User: The target is a DUF4398 domain-containing protein from Pseudomonadota.

Target sequence: MNLKPVLLAAWLSILGACALPPDKPVLPALESGLGVSAVSAELARVAALTPEQRRRELAALDAERRLDDARRFQQAALLEREDGSEAHERALKSLAAIDDATPRARAVIELMKRTLRARIELRQQSAQAQVLQEKLDQIKALEKSLQQHSTPPRTP

Starting minibinder sequence: EKIVIIKFLTTLIQELIPLIRYKRRVEEEEDDNGEESEIKKEIIKILDRQIKKTKKIIKEAIKLL

Predicted structure:
Amino acid sequence: MNLKPVLLAAWLSILGACALPPDKPVLPALESGLGVSAVSAELARVAALTPEQRRRELAALDAERRLDDARRFQQAALLEREDGSEAHERALKSLAAIDDATPRARAVIELMKRTLRARIELRQQSAQAQVLQEKLDQIKALEKSLQQHSTPPRTP
Amino acid sequence: EKIVIIKFLTTLIQELIPLIRYKRRVEEEEDDNGEESEIKKEIIKILDRQIKKTKKIIKEAIKLL
């Protein structure tokens, strides 16, 4: 039913074939650019993809030498679903390259960027905490070893 | 729009819970000397910083709902 319309931003322009007095001529003049409905729909679409489908779409985007803003957002949405900090850094770069988004879409993009930066920093800081935890564990193990090999009971 | 914000909130909360759990575990570890105490304090400081930052982003996202 409802369309919250469409979504796939790239598709908006193509649908015009359908008909209709179709185009909502009003919108474009004032709010050209990547819109909030498009970004929301793309996030929902990507959430339904399997990992293999995401990888195929990423590979297709990597094969294109130039991406428009809709494709840049698609790339970022796909990369955001990946688990690695490298993918999230790439997602941040793709989001930063989007230069023609409506104010409401921009707010979503900025929240997404903030969330990605936090996840990257969390991974880095967690790795640092893990290194310190391992050092702490090694010191505790050494102390226990030294207690077992400490000097004989004081004879006397 | 609200659904998207809820998605990011869910992600942040899912990352916050393990941090709080890990901090509690570190707080419960024994530290028998000053070196162990200093390393333990540094781990807690890292975790506290991340917990606070994540909570701040969650609060900002809630304002957008």
């Amino acid at each position: 039913m409802n369309l919250k319309p469409v979504l796939l931003a790239a598709w908006l322009s193509i649908l015009g074939a359908c008909a209709l007095p179709p185009d909502k001529p009003v919108l474009p003049a004032l709010e050209s650019g990547l819109g909030v409905s498009a970004v929301s729909a793309e996030l929902a679409r990507v959430a339904a993809l399997t990992p293999e489908q995401r990888r195929r779409e990423l590979a297709a985007l990597d094969a294109e030498r130039r991406l428009d803003d809709a494709r840049r957002f698609q790339q970022a949405a796909l990369l955001e679903r990946e688990d690695g900090s490298e993918a999230h850094e790439r997602a941040l770069k793709s989001l930063a390259a989007i230069d023609d988004a409506t104010p409401r879409a921009r707010a979503v993009i900025e929240l997404m960027k903030r969330t990605l930066r936090a996840r990257i920093e969390l991974r880095q800081q967690s790795a640092q905490a893990q290194v310190l935890q391992e050092k702490l564990d090694q010191i505790k193990a050494l102390e226990k070893s030294l207690q077992q090999h400490s000097t004989p009971p004081r004879t006397p | 729009e609200k659904i998207v914000i809820i998605k990011f909130l869910t992600t942040l909360i899912q990352e916050l819970i393990p941090l709080i759990r890990y901090k509690r575990r570190v707080e419960e570890e024994e530290d028998d000397n000053g070196e162990e105490s200093e390393i333990k304090k540094e781990i807690i400081k890292i975790l506290d910083r991340q917990i606070k930052k994540t909570k701040k982003i969650i609060k900002e996202a809630i304002k957008l709902l």

All structures and binding outcomes here are computational predictions, and none has been measured.

Tell me whether the binder mutation Glu36→Asn is predicted to leave binding better or worse than in the starting design.

Model: Far worse, so it is dropped. Glu36, in the binder's second helix, lies against the target's Leu136, Ile139 and Lys140, near the like-charged Glu143. The shorter asparagine keeps only Leu136. Losing that reach may contribute, though it need not explain so large a drop.

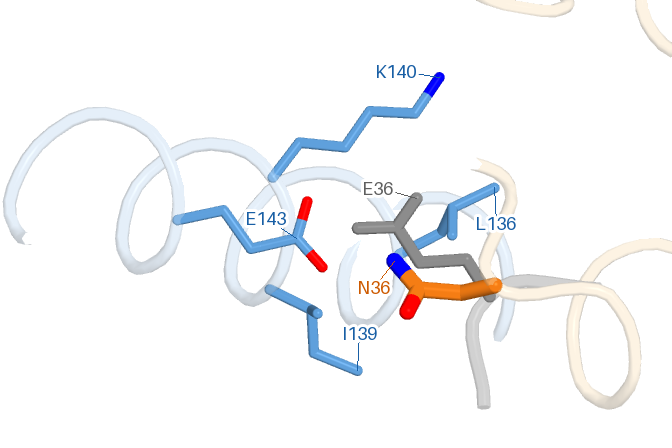
Glu36→Asn beside target Leu136, Ile139, Lys140 and Glu143, with the old side chain gray, the new one orange and target residues blue. Each close-up shows one of several predicted models, with close polar atoms joined by dashes; the text counts only contacts that most of the models share.

User: Is a variant combining Glu1→Asp, Glu15→Gln, Arg49→Lys and Lys53→Phe expected to bind more tightly than the starting design?

Model: No, less tightly, and all four are discarded. Asp1 keeps the salt bridge to target Arg104 but leaves Val36. Gln15 and Phe53 give up salt bridges to target Arg119 and Glu121, although the phenylalanine adds contact with Ala118. Lys49, like the arginine, only grazes the target. No single mutation can be assigned the blame.

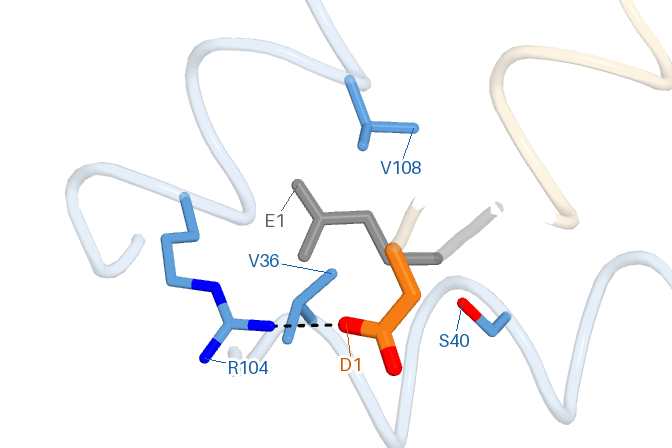
Glu1→Asp with target Val36, Ser40, Arg104 and Val108.

User: Does the Ile43→Phe variant retain less predicted affinity than the starting design?

Model: Yes, far less, so isoleucine stays. From the second helix, Ile43 rests against target Leu132 and Gln133. With phenylalanine, the binder cannot be placed reliably, leaving no new contacts to interpret. The ring may be too bulky for this spot.

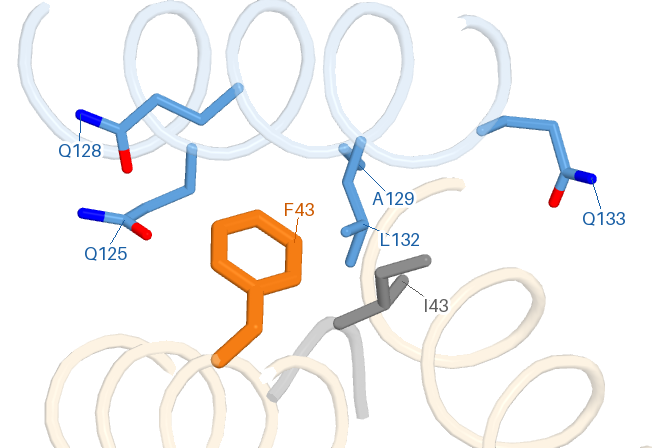
Ile43→Phe with target Gln125, Gln128, Ala129, Leu132 and Gln133.

User: Does Glu36→Tyr give the target a stronger predicted partner than the starting design?

Model: No, a far weaker one, and it is rejected. The glutamate fits along target Leu136, Ile139 and Lys140, whereas the tyrosine variant yields no trustworthy arrangement of the complex. A large, rigid ring may be hard to accommodate there, but that is an inference.

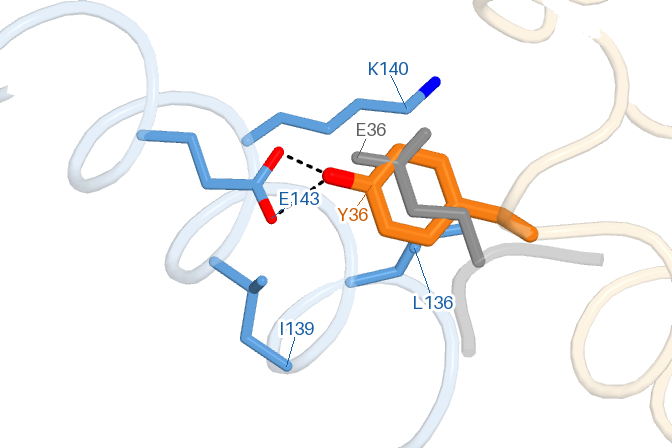
Glu36→Tyr with target Leu136, Ile139, Lys140 and Glu143.

User: Is Tyr22→Trp likely to be harmful to binding?

Model: No, it is predicted to help, and this becomes the best design so far. Tyr22, in the first helix, hydrogen-bonds to target Gln133. Tryptophan preserves that bond and spreads its larger ring over Ser126, Ala129 and Gln130, plausibly burying more surface at no polar cost. Binder Ile57 and Leu64 also gain contact with target Arg114 and Leu111, respectively.

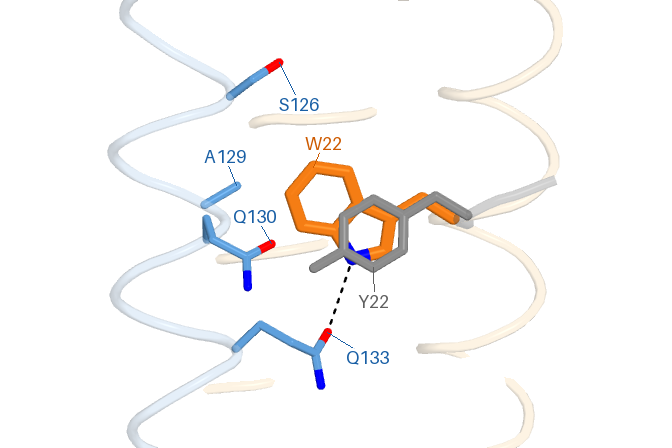
Tyr22→Trp with target Ser126, Ala129, Gln130 and Gln133.

User: Does Leu12→Lys leave predicted binding better or worse than in the best design so far?

Model: Worse, so leucine remains. Both side chains touch target Thr115 from the first helix, but lysine brings a positive charge close to target Arg119. Binder Ile5 and Glu15 lose hydrophobic contacts, and Gln50 loses its hydrogen bond to target Glu121. Repulsion and a disturbed fit could both contribute.

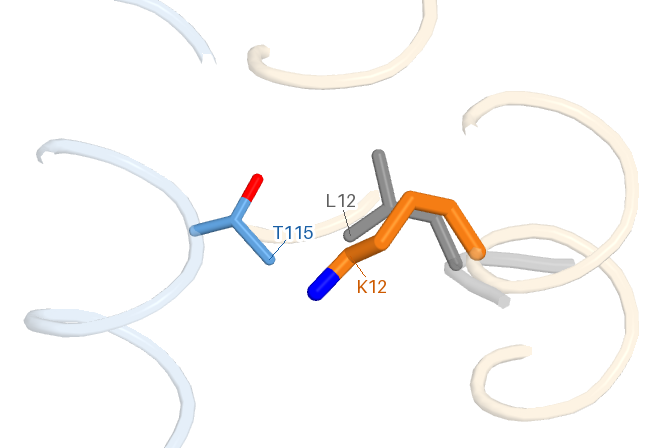
Leu12→Lys with target Thr115.

User: Is the Glu15→Asn variant expected to bind more tightly than the best design so far?

Model: No, about as tightly, and it is not adopted. Glu15 lies against target Arg119 and Leu122 and forms a salt bridge with the arginine. Asparagine merely brushes Arg119, while binder Phe8 and Leu12 slip off target Thr115. That these losses cost so little suggests the salt bridge is dispensable.

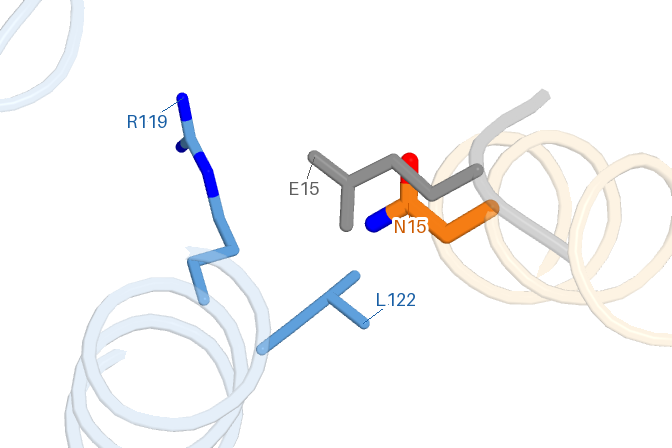
Glu15→Asn with target Arg119 and Leu122.

User: Does the Gln50→Arg variant retain less predicted affinity?

Model: Yes, far less, so glutamine stays. Gln50, midway along the second helix, hydrogen-bonds to target Glu121 and nestles against Leu122 and Gln125. Arginine might seem a natural partner for Glu121, yet it loses that residue altogether. Binder Phe8, Glu15 and Trp22 each lose a contact too, suggesting that the longer side chain unsettles the neighboring helix.

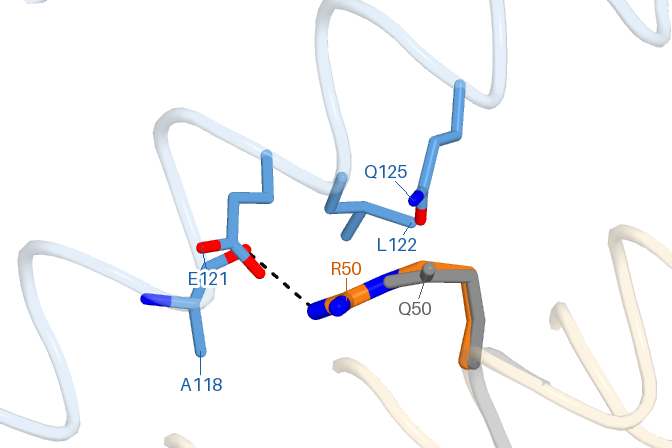
Gln50→Arg with target Ala118, Glu121, Leu122 and Gln125.

User: Would Glu35→Asn give the target a stronger predicted partner?

Model: No, an equivalent one, and it is not kept. Glu35, at the start of the second helix, leans on target Ile139, which asparagine hardly reaches. Binder Gln50 also fits less closely against target Glu121. The Ile139 contact from this position seems to matter little.

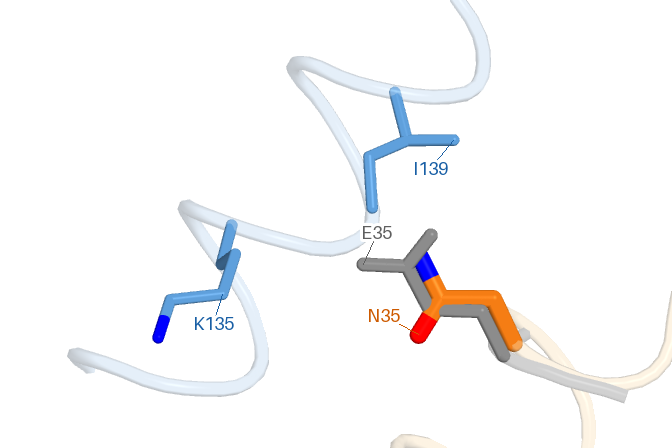
Glu35→Asn with target Lys135 and Ile139.

User: Is Leu12→Ile likely to be harmful to binding?

Model: Yes, it is predicted to hurt, and it is dropped. Isoleucine only skims target Thr115, where leucine sits snugly. As with lysine here, binder Ile5 loses target Leu111 and binder Glu15 loses Leu122. Since even an uncharged isomer does this, leucine's particular shape probably helps seat the first helix.

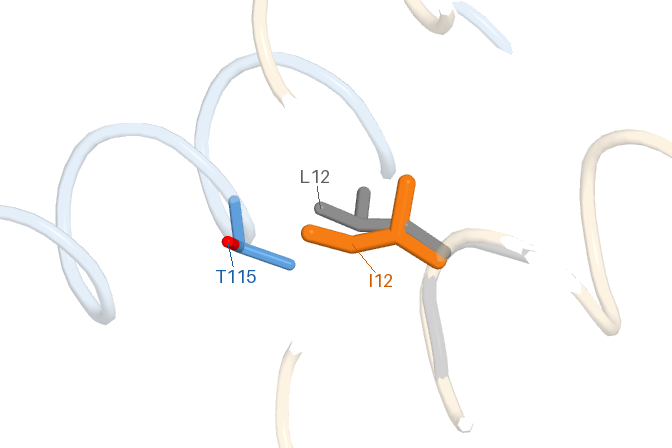
Leu12→Ile with target Thr115, the old binder overlaid on the new pose.

User: Tell me whether Glu36→Val leaves predicted binding better or worse.

Model: Neither; it looks about equal, and glutamate stays. Valine touches only target Leu136, giving up Ile139 and Lys140, and binder Glu29 loses its hydrogen bond to target Gln133. Asparagine kept the same lone contact and fared far worse, albeit before Trp22 was present, so the contacts do not explain the difference.

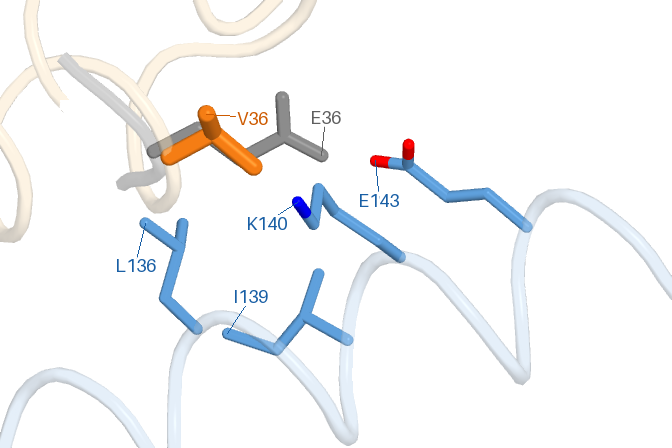
Glu36→Val with target Leu136, Ile139, Lys140 and Glu143.

User: Is the Glu15→Leu variant expected to bind more tightly than the best design so far?

Model: Yes, more tightly, and it becomes the best design so far, carrying Trp22 with it. Leucine forfeits the salt bridge but still lies against target Arg119 and Leu122. A nonpolar side chain probably suits Leu122 and the arginine's hydrocarbon stem, without the cost of shedding water from a charge. Asparagine also removed the charge, but offered little packing in return.

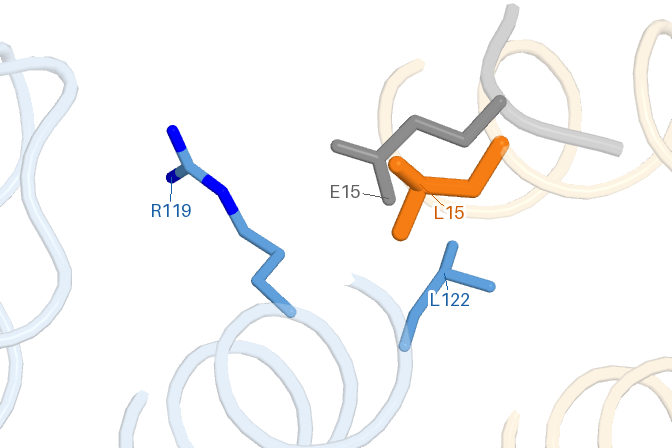
Glu15→Leu with target Arg119 and Leu122.

User: Does the Ile57→Glu variant retain less predicted affinity than that design?

Model: No, about the same, and it is not adopted. Glutamate keeps isoleucine's contact with target Arg114 and adds a salt bridge. However, binder Gln50 and Ala61 lose packing against target Glu121 and Leu111, and binder Lys7 approaches the like-charged target Arg81. The gains and losses may cancel.

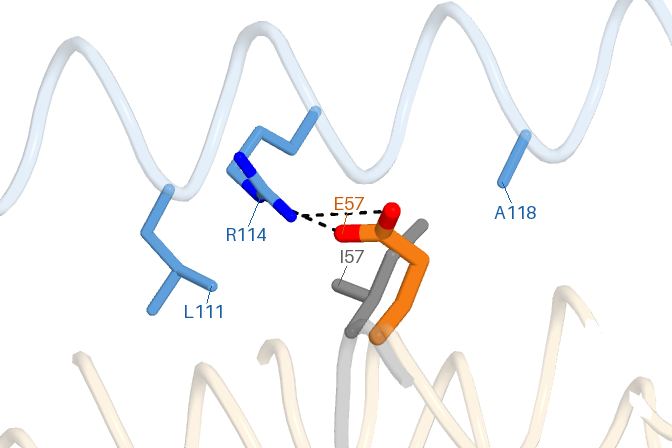
Ile57→Glu with target Leu111, Arg114 and Ala118.

User: Does Glu29→Gln make a stronger predicted partner for the target?

Model: No, an equivalent one, so glutamate remains. Glu29, in the loop between the helices, hydrogen-bonds to target Gln133 but sits near the negative Asp137. Glutamine loses both the bond and the repulsion and settles against target Lys140, apparently an even trade.

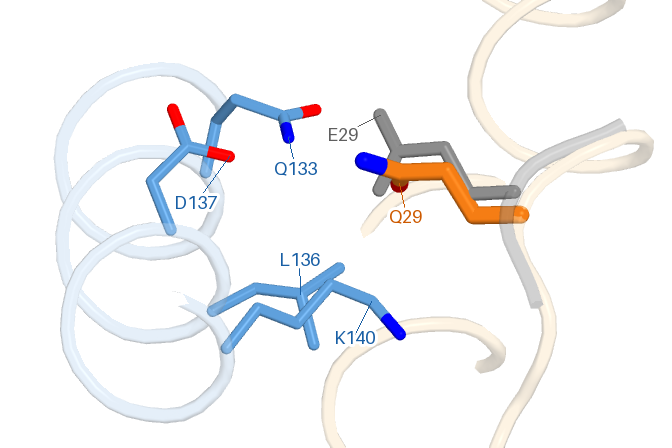
Glu29→Gln with target Gln133, Leu136, Asp137 and Lys140.

User: Is Ile39→Phe likely to be harmful to binding?

Model: No, it is predicted to be neutral, and it is not kept. Ile39, in the second helix, touches target Leu132 and Lys135, and phenylalanine extends this to Leu136 and Ile139. There seems to be room for a ring here, unlike at binder position 43, but the added contact brings no advantage.

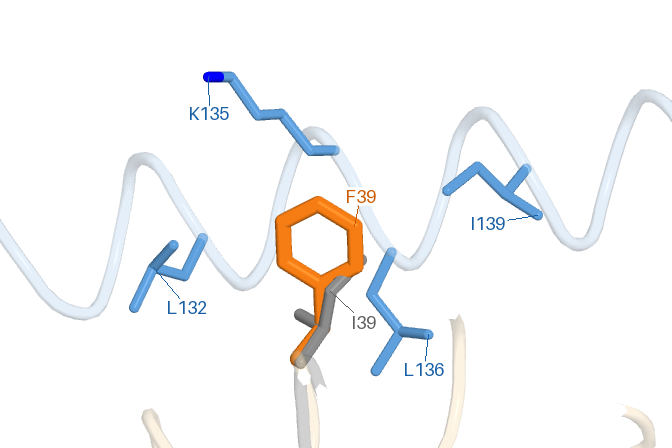
Ile39→Phe with target Leu132, Lys135, Leu136 and Ile139.

User: Do Glu1→Asp, Val4→Ala, Asp32→Glu and Thr54→Ile together leave predicted binding better or worse?

Model: Better, and all four join the best design so far. Asp1 retains target Val36 and the salt bridge to Arg104. Ala4 keeps target Ser40 but lets go of Leu43. Glu32, in the loop, now touches target Glu143 despite their like charges, and Ile54 grazes target Leu122, where threonine had no consistent contact. Binder Leu64 also gains a backbone hydrogen bond to target Arg104. None can be credited alone, and Asp1 also appeared in the earlier combination that fared worse.

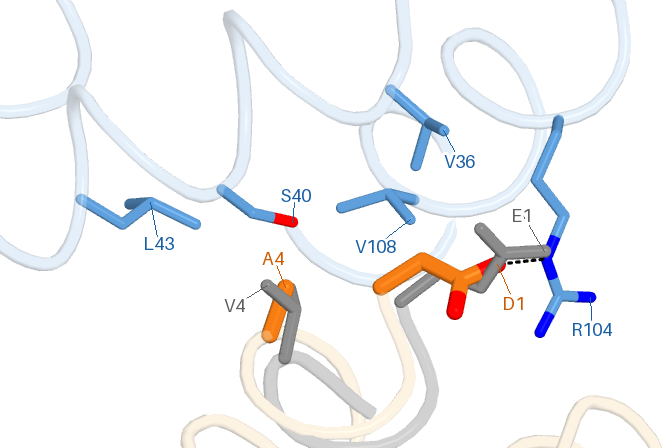
Glu1→Asp and Val4→Ala with target Val36, Ser40, Leu43, Arg104 and Val108.

User: Is the Glu60→Asp variant expected to bind more tightly than that design?

Model: No, just as tightly, so glutamate stays. Glu60, late in the second helix, scarcely meets target Arg114, while aspartate lies against it and forms a salt bridge. Binder Lys56 also comes near that arginine, perhaps offsetting the attraction. As at position 57, pairing with Arg114 brings no net gain.

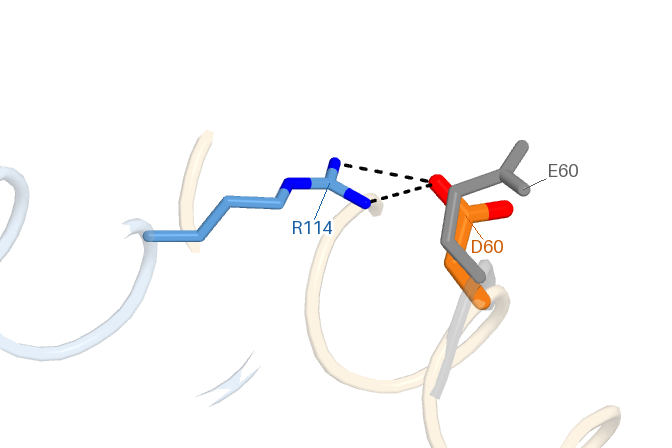
Glu60→Asp with target Arg114.

User: Does the Ile39→Leu variant retain less predicted affinity?

Model: No, about the same, and it is not adopted. In this design Ile39 touches only target Leu132, and leucine adds Lys135 and Leu136. Together with the phenylalanine result, this suggests that the position accepts various hydrophobic shapes without rewarding wider coverage.

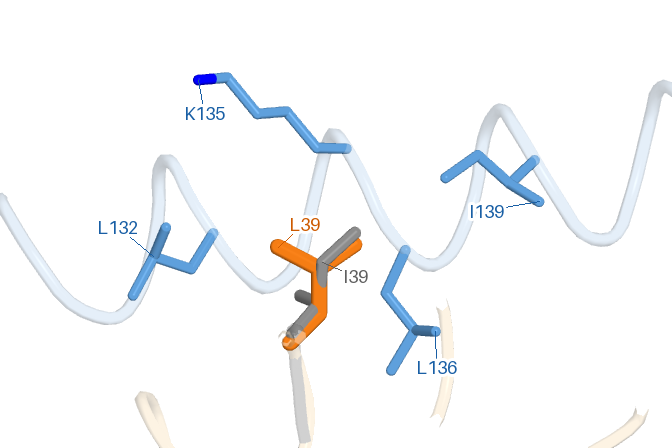
Ile39→Leu with target Leu132, Lys135, Leu136 and Ile139.

User: Would Glu36→Asp give the target a stronger predicted partner?

Model: No, an equivalent one, so glutamate is retained. Aspartate keeps target Leu136 and stays near Glu143, but loses Ile139 and Lys140, including a salt bridge that Glu36 makes to the lysine in this design. Binder Glu42 gains target Leu132, while binder Glu32 eases off Glu143. As with valine, glutamate's reach appears unnecessary here.

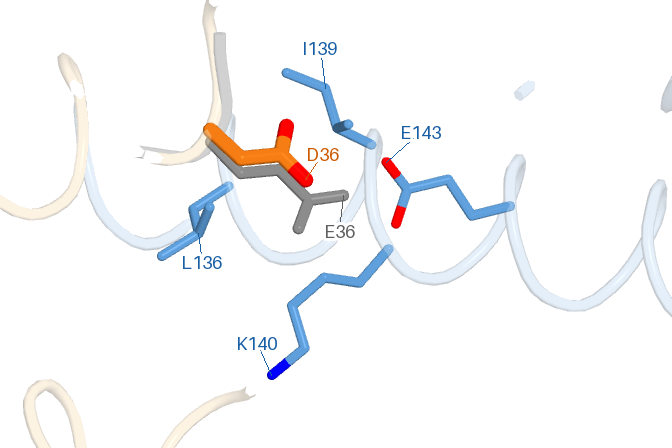
Glu36→Asp with target Leu136, Ile139, Lys140 and Glu143.

User: Which design is best overall, and what does this target want from a binder?

Model: The best carries Glu1→Asp, Val4→Ala, Glu15→Leu, Tyr22→Trp, Asp32→Glu and Thr54→Ile. It is predicted to bind far better than the starting design, with a confidently modelled interface.

Final sequence: DKIAIIKFLTTLIQLLIPLIRWKRRVEEEEDENGEESEIKKEIIKILDRQIKKIKKIIKEAIKLL

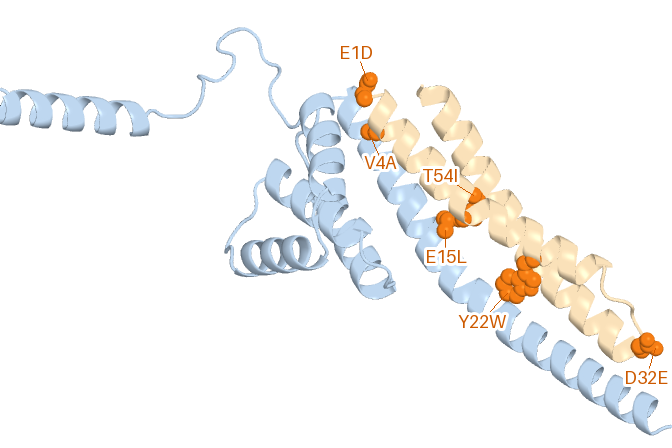
The whole final complex, with the target pale blue, the binder pale orange and side chains that differ from the start as orange spheres.

The predictions favor well-fitted, largely nonpolar side chains along the target's long helical face. On the binder's first helix, that means leucine at 12 against target Thr115, leucine at 15 against Arg119 and Leu122, and tryptophan at 22, covering Ser126, Ala129 and Gln130 while hydrogen-bonding to Gln133. Binder Phe8 sits among target Leu43, Leu111, Met112 and Thr115, though it was never varied.

On the second helix, they favor isoleucine at 43 against target Leu132 and Gln133, and glutamine at 50, hydrogen-bonded to Glu121. Position 39 accepts several hydrophobic residues, and 29, 35, 57 and 60 each tolerate the substitution tried. Position 36 accepts glutamate, aspartate or valine, while asparagine and tyrosine fare badly in the starting design.

They disfavor a ring at 43, arginine at 50, and lysine or isoleucine at 12. Extra contacts or salt bridges alone do not reliably improve predicted binding; the individual mutations that help keep their existing target neighbors and offer them more nonpolar surface.